User: The target is an archaeal MoaD family protein: MVSIRFSSALNNITRTRSTSIDLGDTTVKSLFDRLTTEYGEEFERRLLHDGEVRRFVNVYVNGEDIRHLSGLATEITDADEISILPAVSGG

The starting nanobody, numbered sequentially like the target, is: QWQLVESGGGLVQAGGSLRLSCTASGFTVSTTDMGWYRQTAGNEREWVAFIYDFGGTEYADSVKGRFTISRDNAKNTVYLQMNSLKPEDTAVYYCAAASPSRPGISWGQGTPVTVSS

Predicted structure:
């Protein structure tokens, strides 16, 4: 199962700091589509701006920023840990 | 052309308060993700607080409960109300914006804050 941690801005929608989802091998984009189905369109609105991750939001796969990988097309597996956190360093 | 102009920094004793202001020109604050970062010598800029275009806010753990980010859309201005200041809050504070027409984060020139013990 993929493990996901949420920023505090998302906690108000998810009612949890973290969750696990069984999706098999997939992409970050497909994961976000599933989370939007689970938590509603307000979840996607808080994460994305015009189809892209907001500049003050970072998405990490096993500690690596997806902007340094393949962005929303980054492949993920059941063993991966996803973090959706504020952009802690400028730049 | 776009600008971010910070003001309100200065010297204050521990336990005191300051309000920082960041006035934007060339884009609209209410439709732009905005925030504050701070930097001490020899370190990276670290986030302090964000306010998203939809109105949601986030705070670094070190400032949660003491700092409040807000905005005044009529003045195109974002504020950082800093209460219960500690010497470790001493830094240069930077206004930050997620410019919709540029990648990355746009920065102001910074406003220094010194908290004496």
């Amino acid at each position: 199962m993929v493990s996901i941690r949420f920023s505090s801005a998302l906690n108000n929608i998810t009612r949890t700091r973290s969750t696990s989802i069984d999706l098999g091998d997939t992409t970050v984009k497909s994961l976000f589509d599933r989370l939007t189905t689970e938590y509603g369109e307000e979840f996607e609105r808080r994460l994305l701006h015009d189809g892209e991750v907001r500049r003050f939001v970072n998405v990490y796969v096993n500690g690596e920023d997806i902007r340094h990988l393949s962005g929303l097309a980054t492949e993920i597996t059941d063993a991966d840990e996803i973090s959706i956190l504020p952009a802690v360093s400028g730049g | 052309q776009w600008q971010l102009v910070e003001s309100g920094g200065g010297l204050v004793q521990a336990g005191g308060s300051l309000r920082l202001s960041c006035t934007a020109s060339g884009f609209t604050v209410s439709t732009t993700d905005m925030g504050w970062y701070r930097q001490t010598a020899g370190n990276e800029r670290e986030w302090v607080a964000f306010i998203y275009d939809f109105g949601g806010t986030e705070y670094a753990d070190s400032v949660k409960g003491r700092f409040t980010i807000s905005r005044d859309n009529a003045k195109n201005t974002v504020y950082l109300q800093m209460n219960s200041l500690k010497p470790e809050d001493t830094a240069v504070y930077y206004c930050a914006a997620a410019s919709p027409s540029r990648p990355g984060i746009s920065w102001g020139q910074g406003t220094p804050v010194t908290v004496s013990s």

All structures and binding effects here are computed estimates, untested by experiment.

In the binder, Asp33 pairs with target Arg54, Phe54 touches target Arg45, Arg46 and Arg54, Glu58 hydrogen-bonds to target Ser7, and Ala96 meets target Phe56. How does Asp33Tyr+Phe54Asp+Glu58Leu+Ala96Leu alter recognition?

Expert: Predicted recognition worsens greatly, so the starting design remains the template. No reliable pose emerges, and the blame cannot be assigned to one edit.

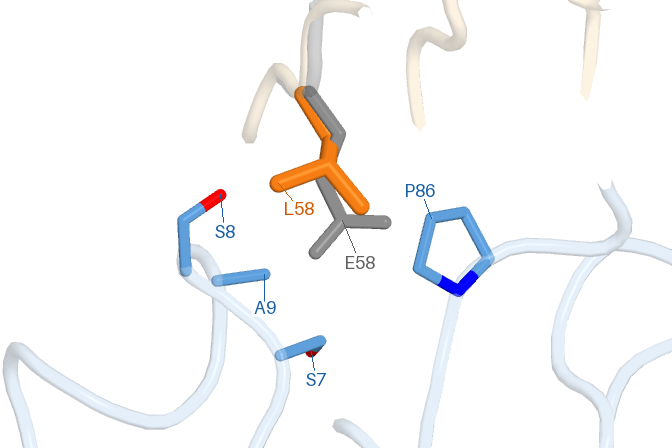
Glu58Leu overlaid on the earlier pose near target Ser7, Ser8, Ala9 and Pro86, with the old side chain gray, the new orange and the target blue. Each close-up shows one of several predicted models, with close polar atoms joined by dashes; some don't hold up in repeat predictions, and the text doesn't count them.

User: Binder Met34, in CDR1, only grazes target Phe56. Characterise the binding outcome of Met34Phe.

Expert: Predicted binding improves, and this mutant becomes the template. Phe34 is just as marginal to the interface, so direct contact does not explain the gain.

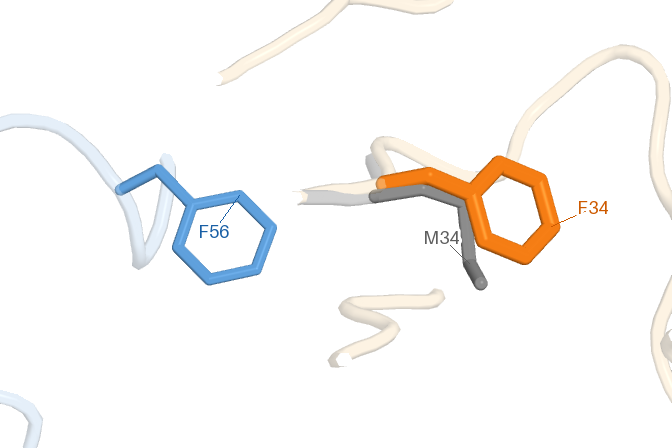
Met34Phe beside target Phe56.

User: Binder Pro100, in CDR3, rests against target His49 and Asp50. Before I order Pro100Val, does it hurt binding?

Expert: No, it is predicted to be essentially neutral, and the template stays. Valine touches the same residues, suggesting that either small nonpolar side chain serves.

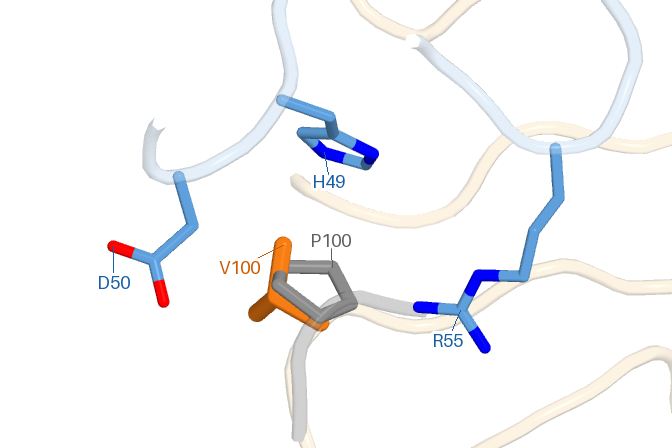
Pro100Val with target His49, Asp50 and Arg55.

User: Binder Ala96 sits against target Phe56. Does Ala96Phe compromise recognition?

Expert: Yes, severely in the prediction, with no dependable pose. A second ring probably crowds the space that the target's ring needs.

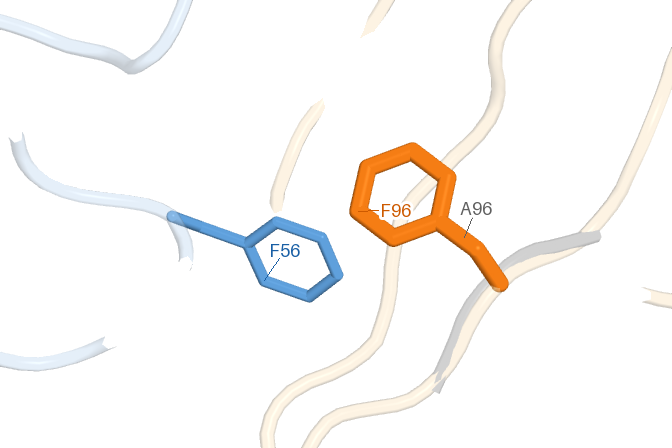
Ala96Phe overlaid on the earlier pose beside target Phe56.

User: Binder Asp33 and Phe54 both engage target Arg54, while Glu58 hydrogen-bonds to target Ser7, Ser8 and Ala9. How does Asp33Glu+Phe54Trp+Glu58Gln alter recognition?

Expert: Modelled recognition worsens. The pose shifts: Glu33 keeps the salt bridge, but Trp54 leaves target Arg54, and Gln58 trades the serines for target Asn12 and Arg46. The larger side chains may displace the binder, though no edit is isolated.

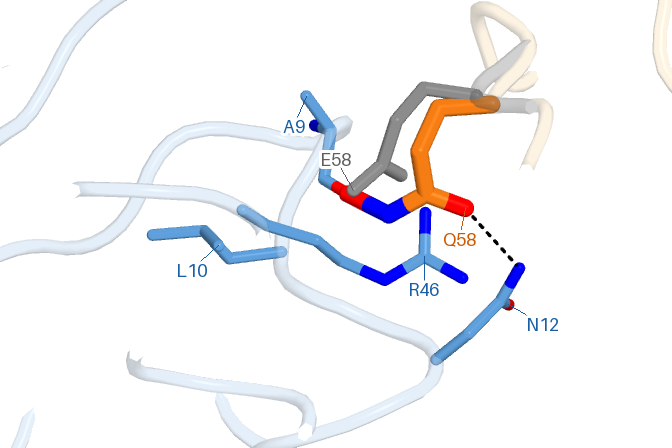
Glu58Gln near target Ala9, Leu10, Asn12 and Arg46, with the old binder overlaid on the new pose.

User: Binder Phe34 and Gly35 skim target Phe56, Asp53 bonds to target His49 and Arg54, and Gly104's backbone hydrogen-bonds to target Arg55. Characterise Phe34Arg+Gly35Ala+Asp53Glu+Gly104Asp.

Expert: Predicted binding is impaired. Ala35 reaches target Phe56 and Glu53 retains the salt bridge, but Asp104 loses the backbone bond. That loss, or a charge at the probably inward-facing position 34, could be responsible.

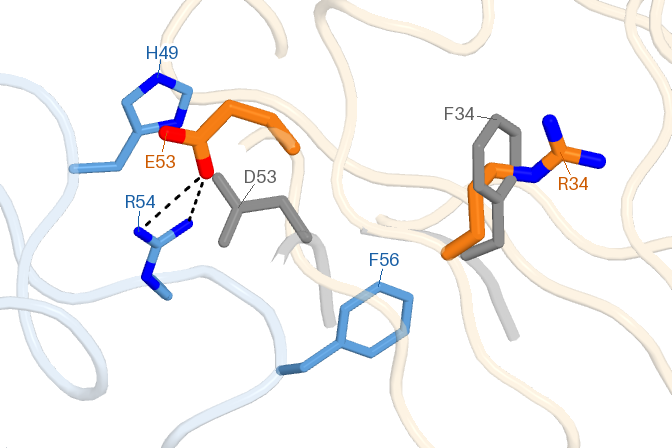
Asp53Glu and Phe34Arg with target His49, Arg54 and Phe56.

User: Binder Gly56, in CDR2, has no consistent target contact. Before Gly56Pro goes on the order sheet, does it hurt binding?

Expert: No, the computed effect is about neutral, and the template keeps glycine. Proline meets target Arg46, but binder Glu58 loses hydrogen bonds to target Ser8 and Ala9, perhaps cancelling the gain.

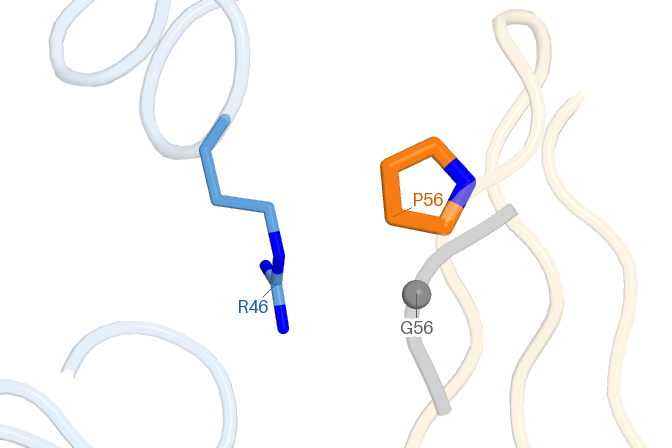
Gly56Pro beside target Arg46.

User: Binder Ala97, in CDR3, hardly contacts target Phe56. Does Ala97Ile compromise recognition?

Expert: Yes, predicted recognition suffers. Isoleucine adds no contact, while binder Pro100 leaves target His49 and binder Glu58 loses a bond to target Ser8. The effect seems indirect, perhaps through loop shape.

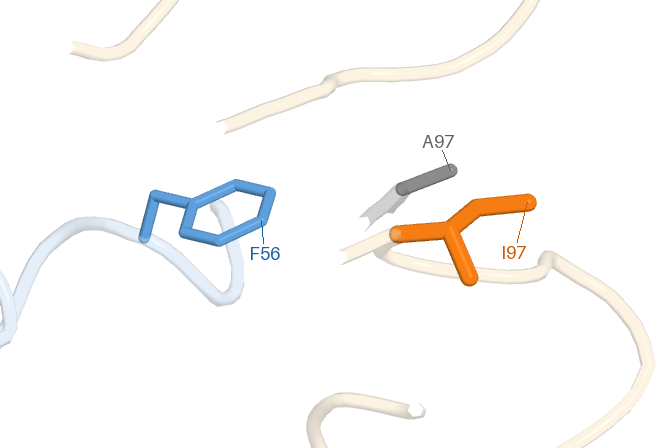
Ala97Ile beside target Phe56.

User: How does the smaller, polar Ala97Ser alter recognition from that same position?

Expert: Modelled recognition worsens again. Serine stays peripheral, and binder Tyr37, Trp47 and Glu58 lose interactions with target Gly90, Val88 and Ser8, respectively. Bulk alone cannot explain both results, so alanine may suit the binder's own packing.

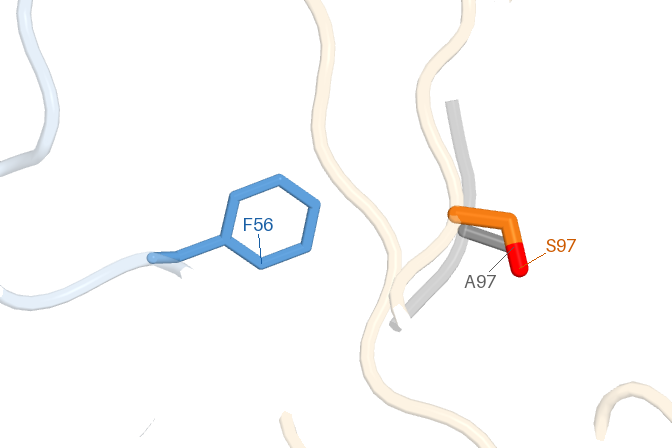
Ala97Ser beside target Phe56.

User: Binder Ala98 lies against target Arg55 and Phe56. Characterise the outcome of Ala98Thr.

Expert: Predicted binding is essentially unchanged, so the template stays. Threonine keeps both contacts. Binder Ser99, Arg102 and Gly104 lose backbone bonds to target Arg55, possibly offset by binder Ile105 settling against it.

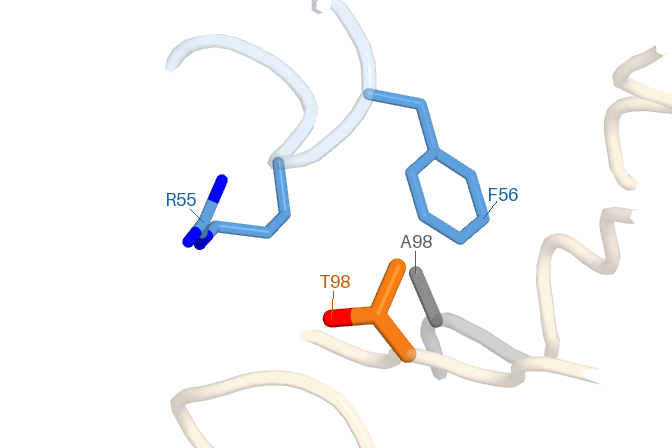
Ala98Thr with target Arg55 and Phe56.

User: Binder Gly35, Phe50 and Ala98 border target Phe56, and Gly104 bonds to target Arg55. Before I order Gly35Ile+Phe50Ile+Ala98Glu+Gly104Asp, does it hurt binding?

Expert: Yes, predicted binding suffers badly. Ile35 touches target Phe56 and Glu98 bonds to the backbone of target Arg55, but binder Ile50 and Tyr37 lose the target's ring, and Asp104 has no lasting contact. The aromatic pocket is probably disrupted.

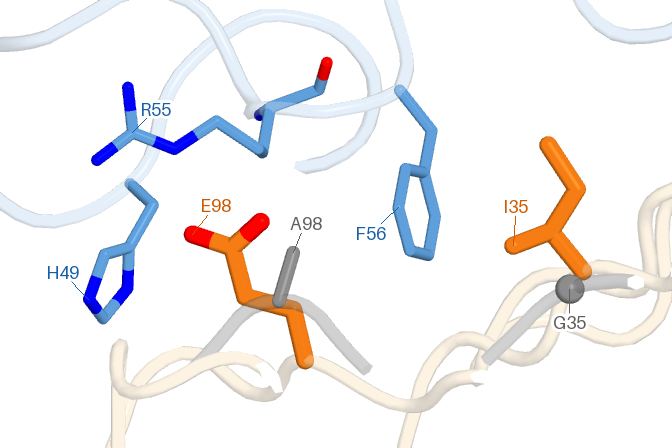
Ala98Glu and Gly35Ile with target His49, Arg55 and Phe56.

User: Binder Asp53 bonds to target His49 and Arg54, Phe54 touches target Arg46 and Arg54, Gly56 lacks a partner, and Pro100 meets target His49 and Asp50. Does Asp53Glu+Phe54Tyr+Gly56Pro+Pro100Gln compromise recognition?

Expert: No, predicted recognition improves, and all four edits join the template. Tyr54 hydrogen-bonds to target Glu42 and the backbone of target Arg46, which Pro56 also touches. Glu53 keeps the salt bridge, and Gln100 stays on target His49. The tyrosine hydroxyl plausibly suits this charged helix, although its contribution is not isolated.

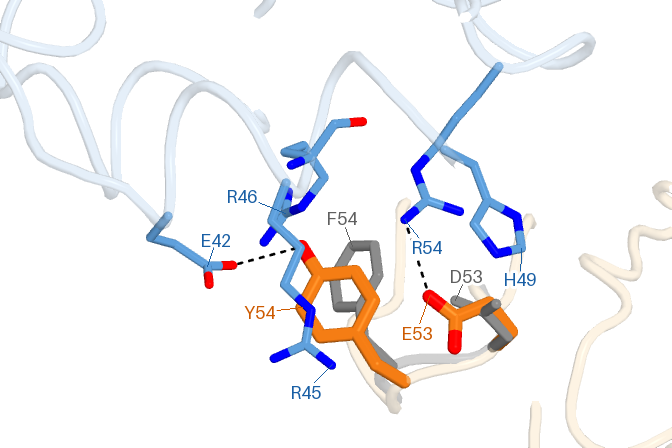
Phe54Tyr and Asp53Glu near target Glu42, Arg45, Arg46, His49 and Arg54, with the old binder overlaid on the new pose.

User: Binder Glu53, Tyr54 and Gln100 now hold those contacts, and Phe34 still skims target Phe56. How does Phe34Met+Glu53Asp+Tyr54Phe+Gln100Arg alter recognition?

Expert: Modelled recognition worsens sharply. Arg100 gains a salt bridge to target Asp50, but Phe54 cannot make the tyrosine's hydrogen bonds. Their loss may outweigh the new pairing, though the other edits could contribute.

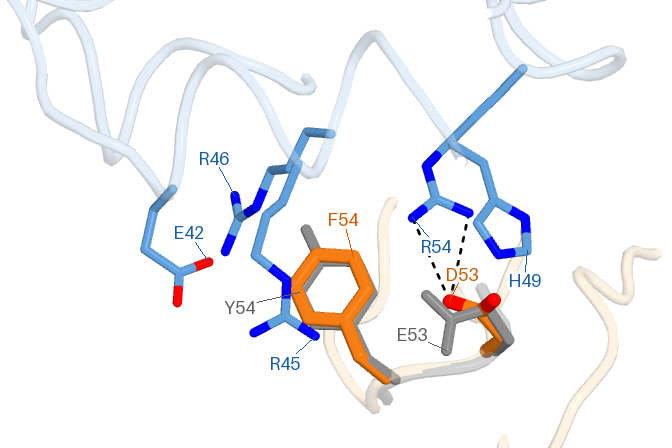
Tyr54Phe and Glu53Asp with target Glu42, Arg45, Arg46, His49 and Arg54.

User: Binder Tyr54 bonds to target Glu42, Glu58 touches target Ala9, Pro103 brushes target Arg55, and Ile105 meets target Phe56. Characterise Tyr54Glu+Glu58Val+Pro103Gln+Ile105Leu.

Expert: Predicted binding is greatly impaired, with no trustworthy pose. Repulsion between binder Glu54 and target Glu42 is one possible cause.

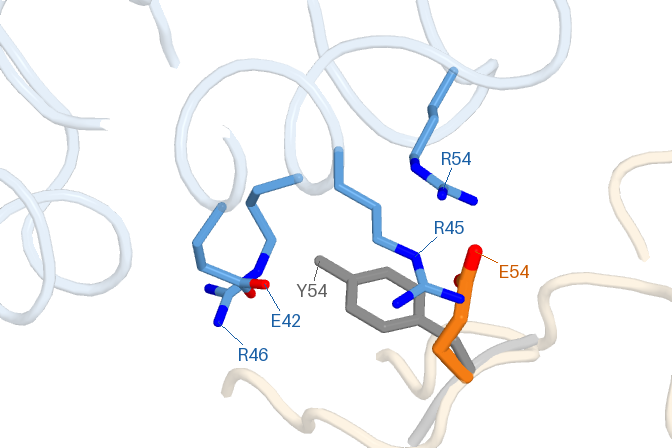
Tyr54Glu overlaid on the earlier pose near target Glu42, Arg45, Arg46 and Arg54.

User: Binder Asp33 pairs with target Arg54, Phe50 touches target Phe56 and Pro86, and Gln100 meets target His49. Before I order Asp33Trp+Phe50Trp+Gln100Asp, does it hurt binding?

Expert: Yes, binding is expected to suffer heavily. The pose is unresolved, but removing an acid and crowding target Phe56 with tryptophans are both plausible causes.

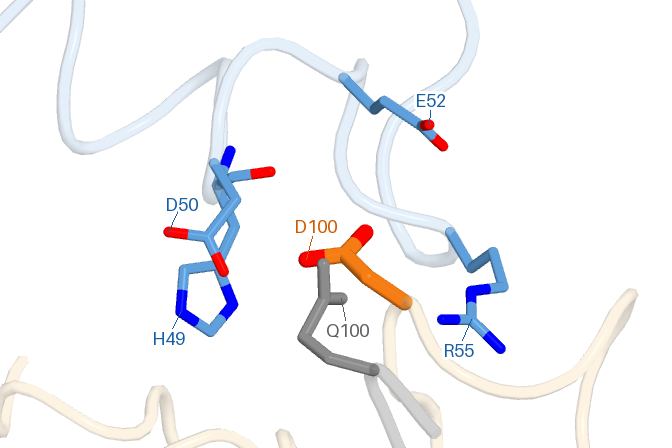
Gln100Asp overlaid on the earlier pose near target His49, Asp50, Glu52 and Arg55.

User: Binder Thr31 grazes target His49, Tyr54 lies against the target's charged helix, and Ala96 meets target Phe56. Does Thr31Ser+Tyr54Ser+Ala96Gly compromise recognition?

Expert: Yes, predicted recognition falls steeply, and no clear pose remains. Every edit trims a side chain, probably removing useful packing.

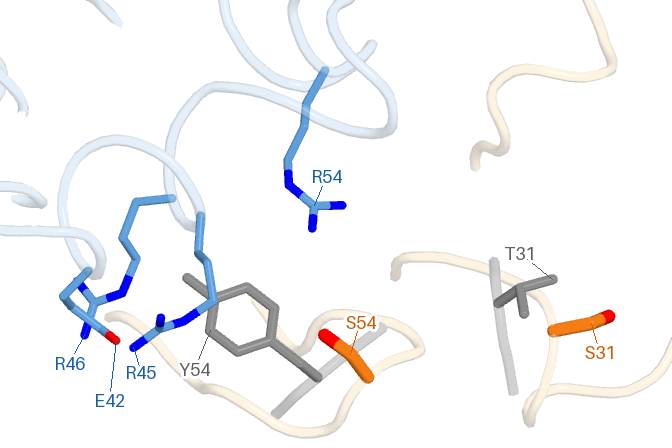
Tyr54Ser and Thr31Ser with target Glu42, Arg45, Arg46 and Arg54.

User: Binder Phe34 skims target Phe56, Glu58 touches target Ala9, and Gln100 meets target His49. How does Phe34Met+Glu58Asp+Gln100Val alter recognition?

Expert: Predicted recognition improves, making this mutant the template. Asp58 adds a salt bridge to target Arg46, while Val100 touches target His49 and Glu52 and bonds through its backbone to target Arg55. Either could drive the gain. Binder Trp47 lets go of target Val88, as in several poorer mutants, so that contact appears dispensable.

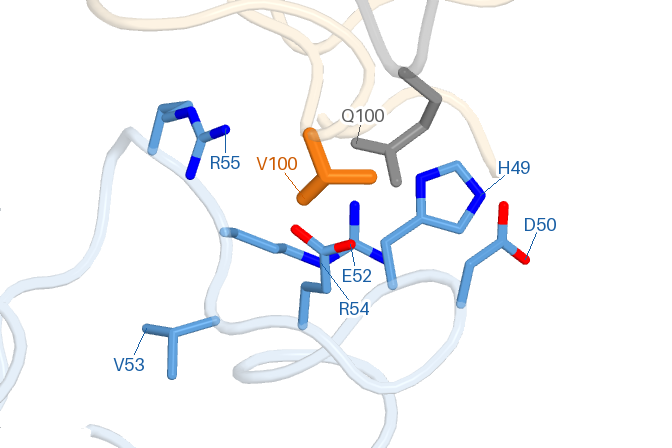
Gln100Val with target His49, Asp50 and Glu52 through Arg55.

User: Binder Ala97 still scarcely reaches target Phe56. Characterise the outcome of Ala97Tyr.

Expert: Computed binding is severely impaired. Tyrosine gains no contact, and binder Val100 loses its hold on target His49, Glu52 and Arg55, suggesting that the ring distorts CDR3.

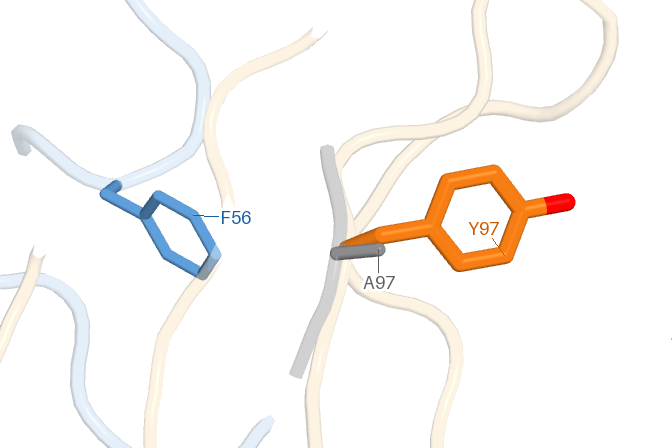
Ala97Tyr beside target Phe56.

User: Which design is best overall, and what does this target want?

Expert: The best carries Asp53Glu+Phe54Tyr+Gly56Pro+Glu58Asp+Pro100Val, has a confidently modelled interface, and is predicted to bind far better than the start: QWQLVESGGGLVQAGGSLRLSCTASGFTVSTTDMGWYRQTAGNEREWVAFIYEYGPTDYADSVKGRFTISRDNAKNTVYLQMNSLKPEDTAVYYCAAASVSRPGISWGQGTPVTVSS

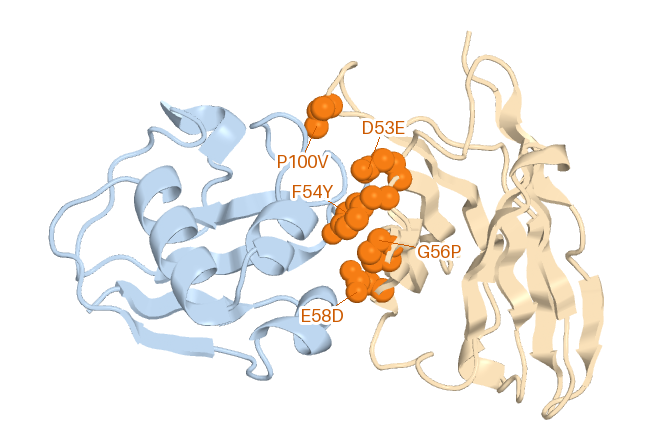
The final complex, with the target pale blue, the binder pale orange and side chains differing from the start as orange spheres.

The predictions favor a nonpolar pocket around target Phe56, lined by binder Tyr37, Phe50 and Ile105, with small residues at 96 and 98. Beside it, they favor acids at binder 33 and 53 to pair with target Arg54.

Against the target helix bearing Glu42 and Arg46, the favored binder combination is Tyr54 for packing and hydrogen bonds, Pro56 for packing and Asp58 for a salt bridge. In CDR3, Val100 and Arg102 offer backbone bonds to target Arg55. The retained edits arrived in groups, and Gly56Pro and Pro100Val were each neutral alone, so individual credit is uncertain.

The predictions argue against bulk at binder 96 and against replacing Ala97, despite its slight contact. Less certainly, since these edits came with others, they also disfavor losing the ring at binder 54, putting an aromatic at 33 or placing aspartate at 104.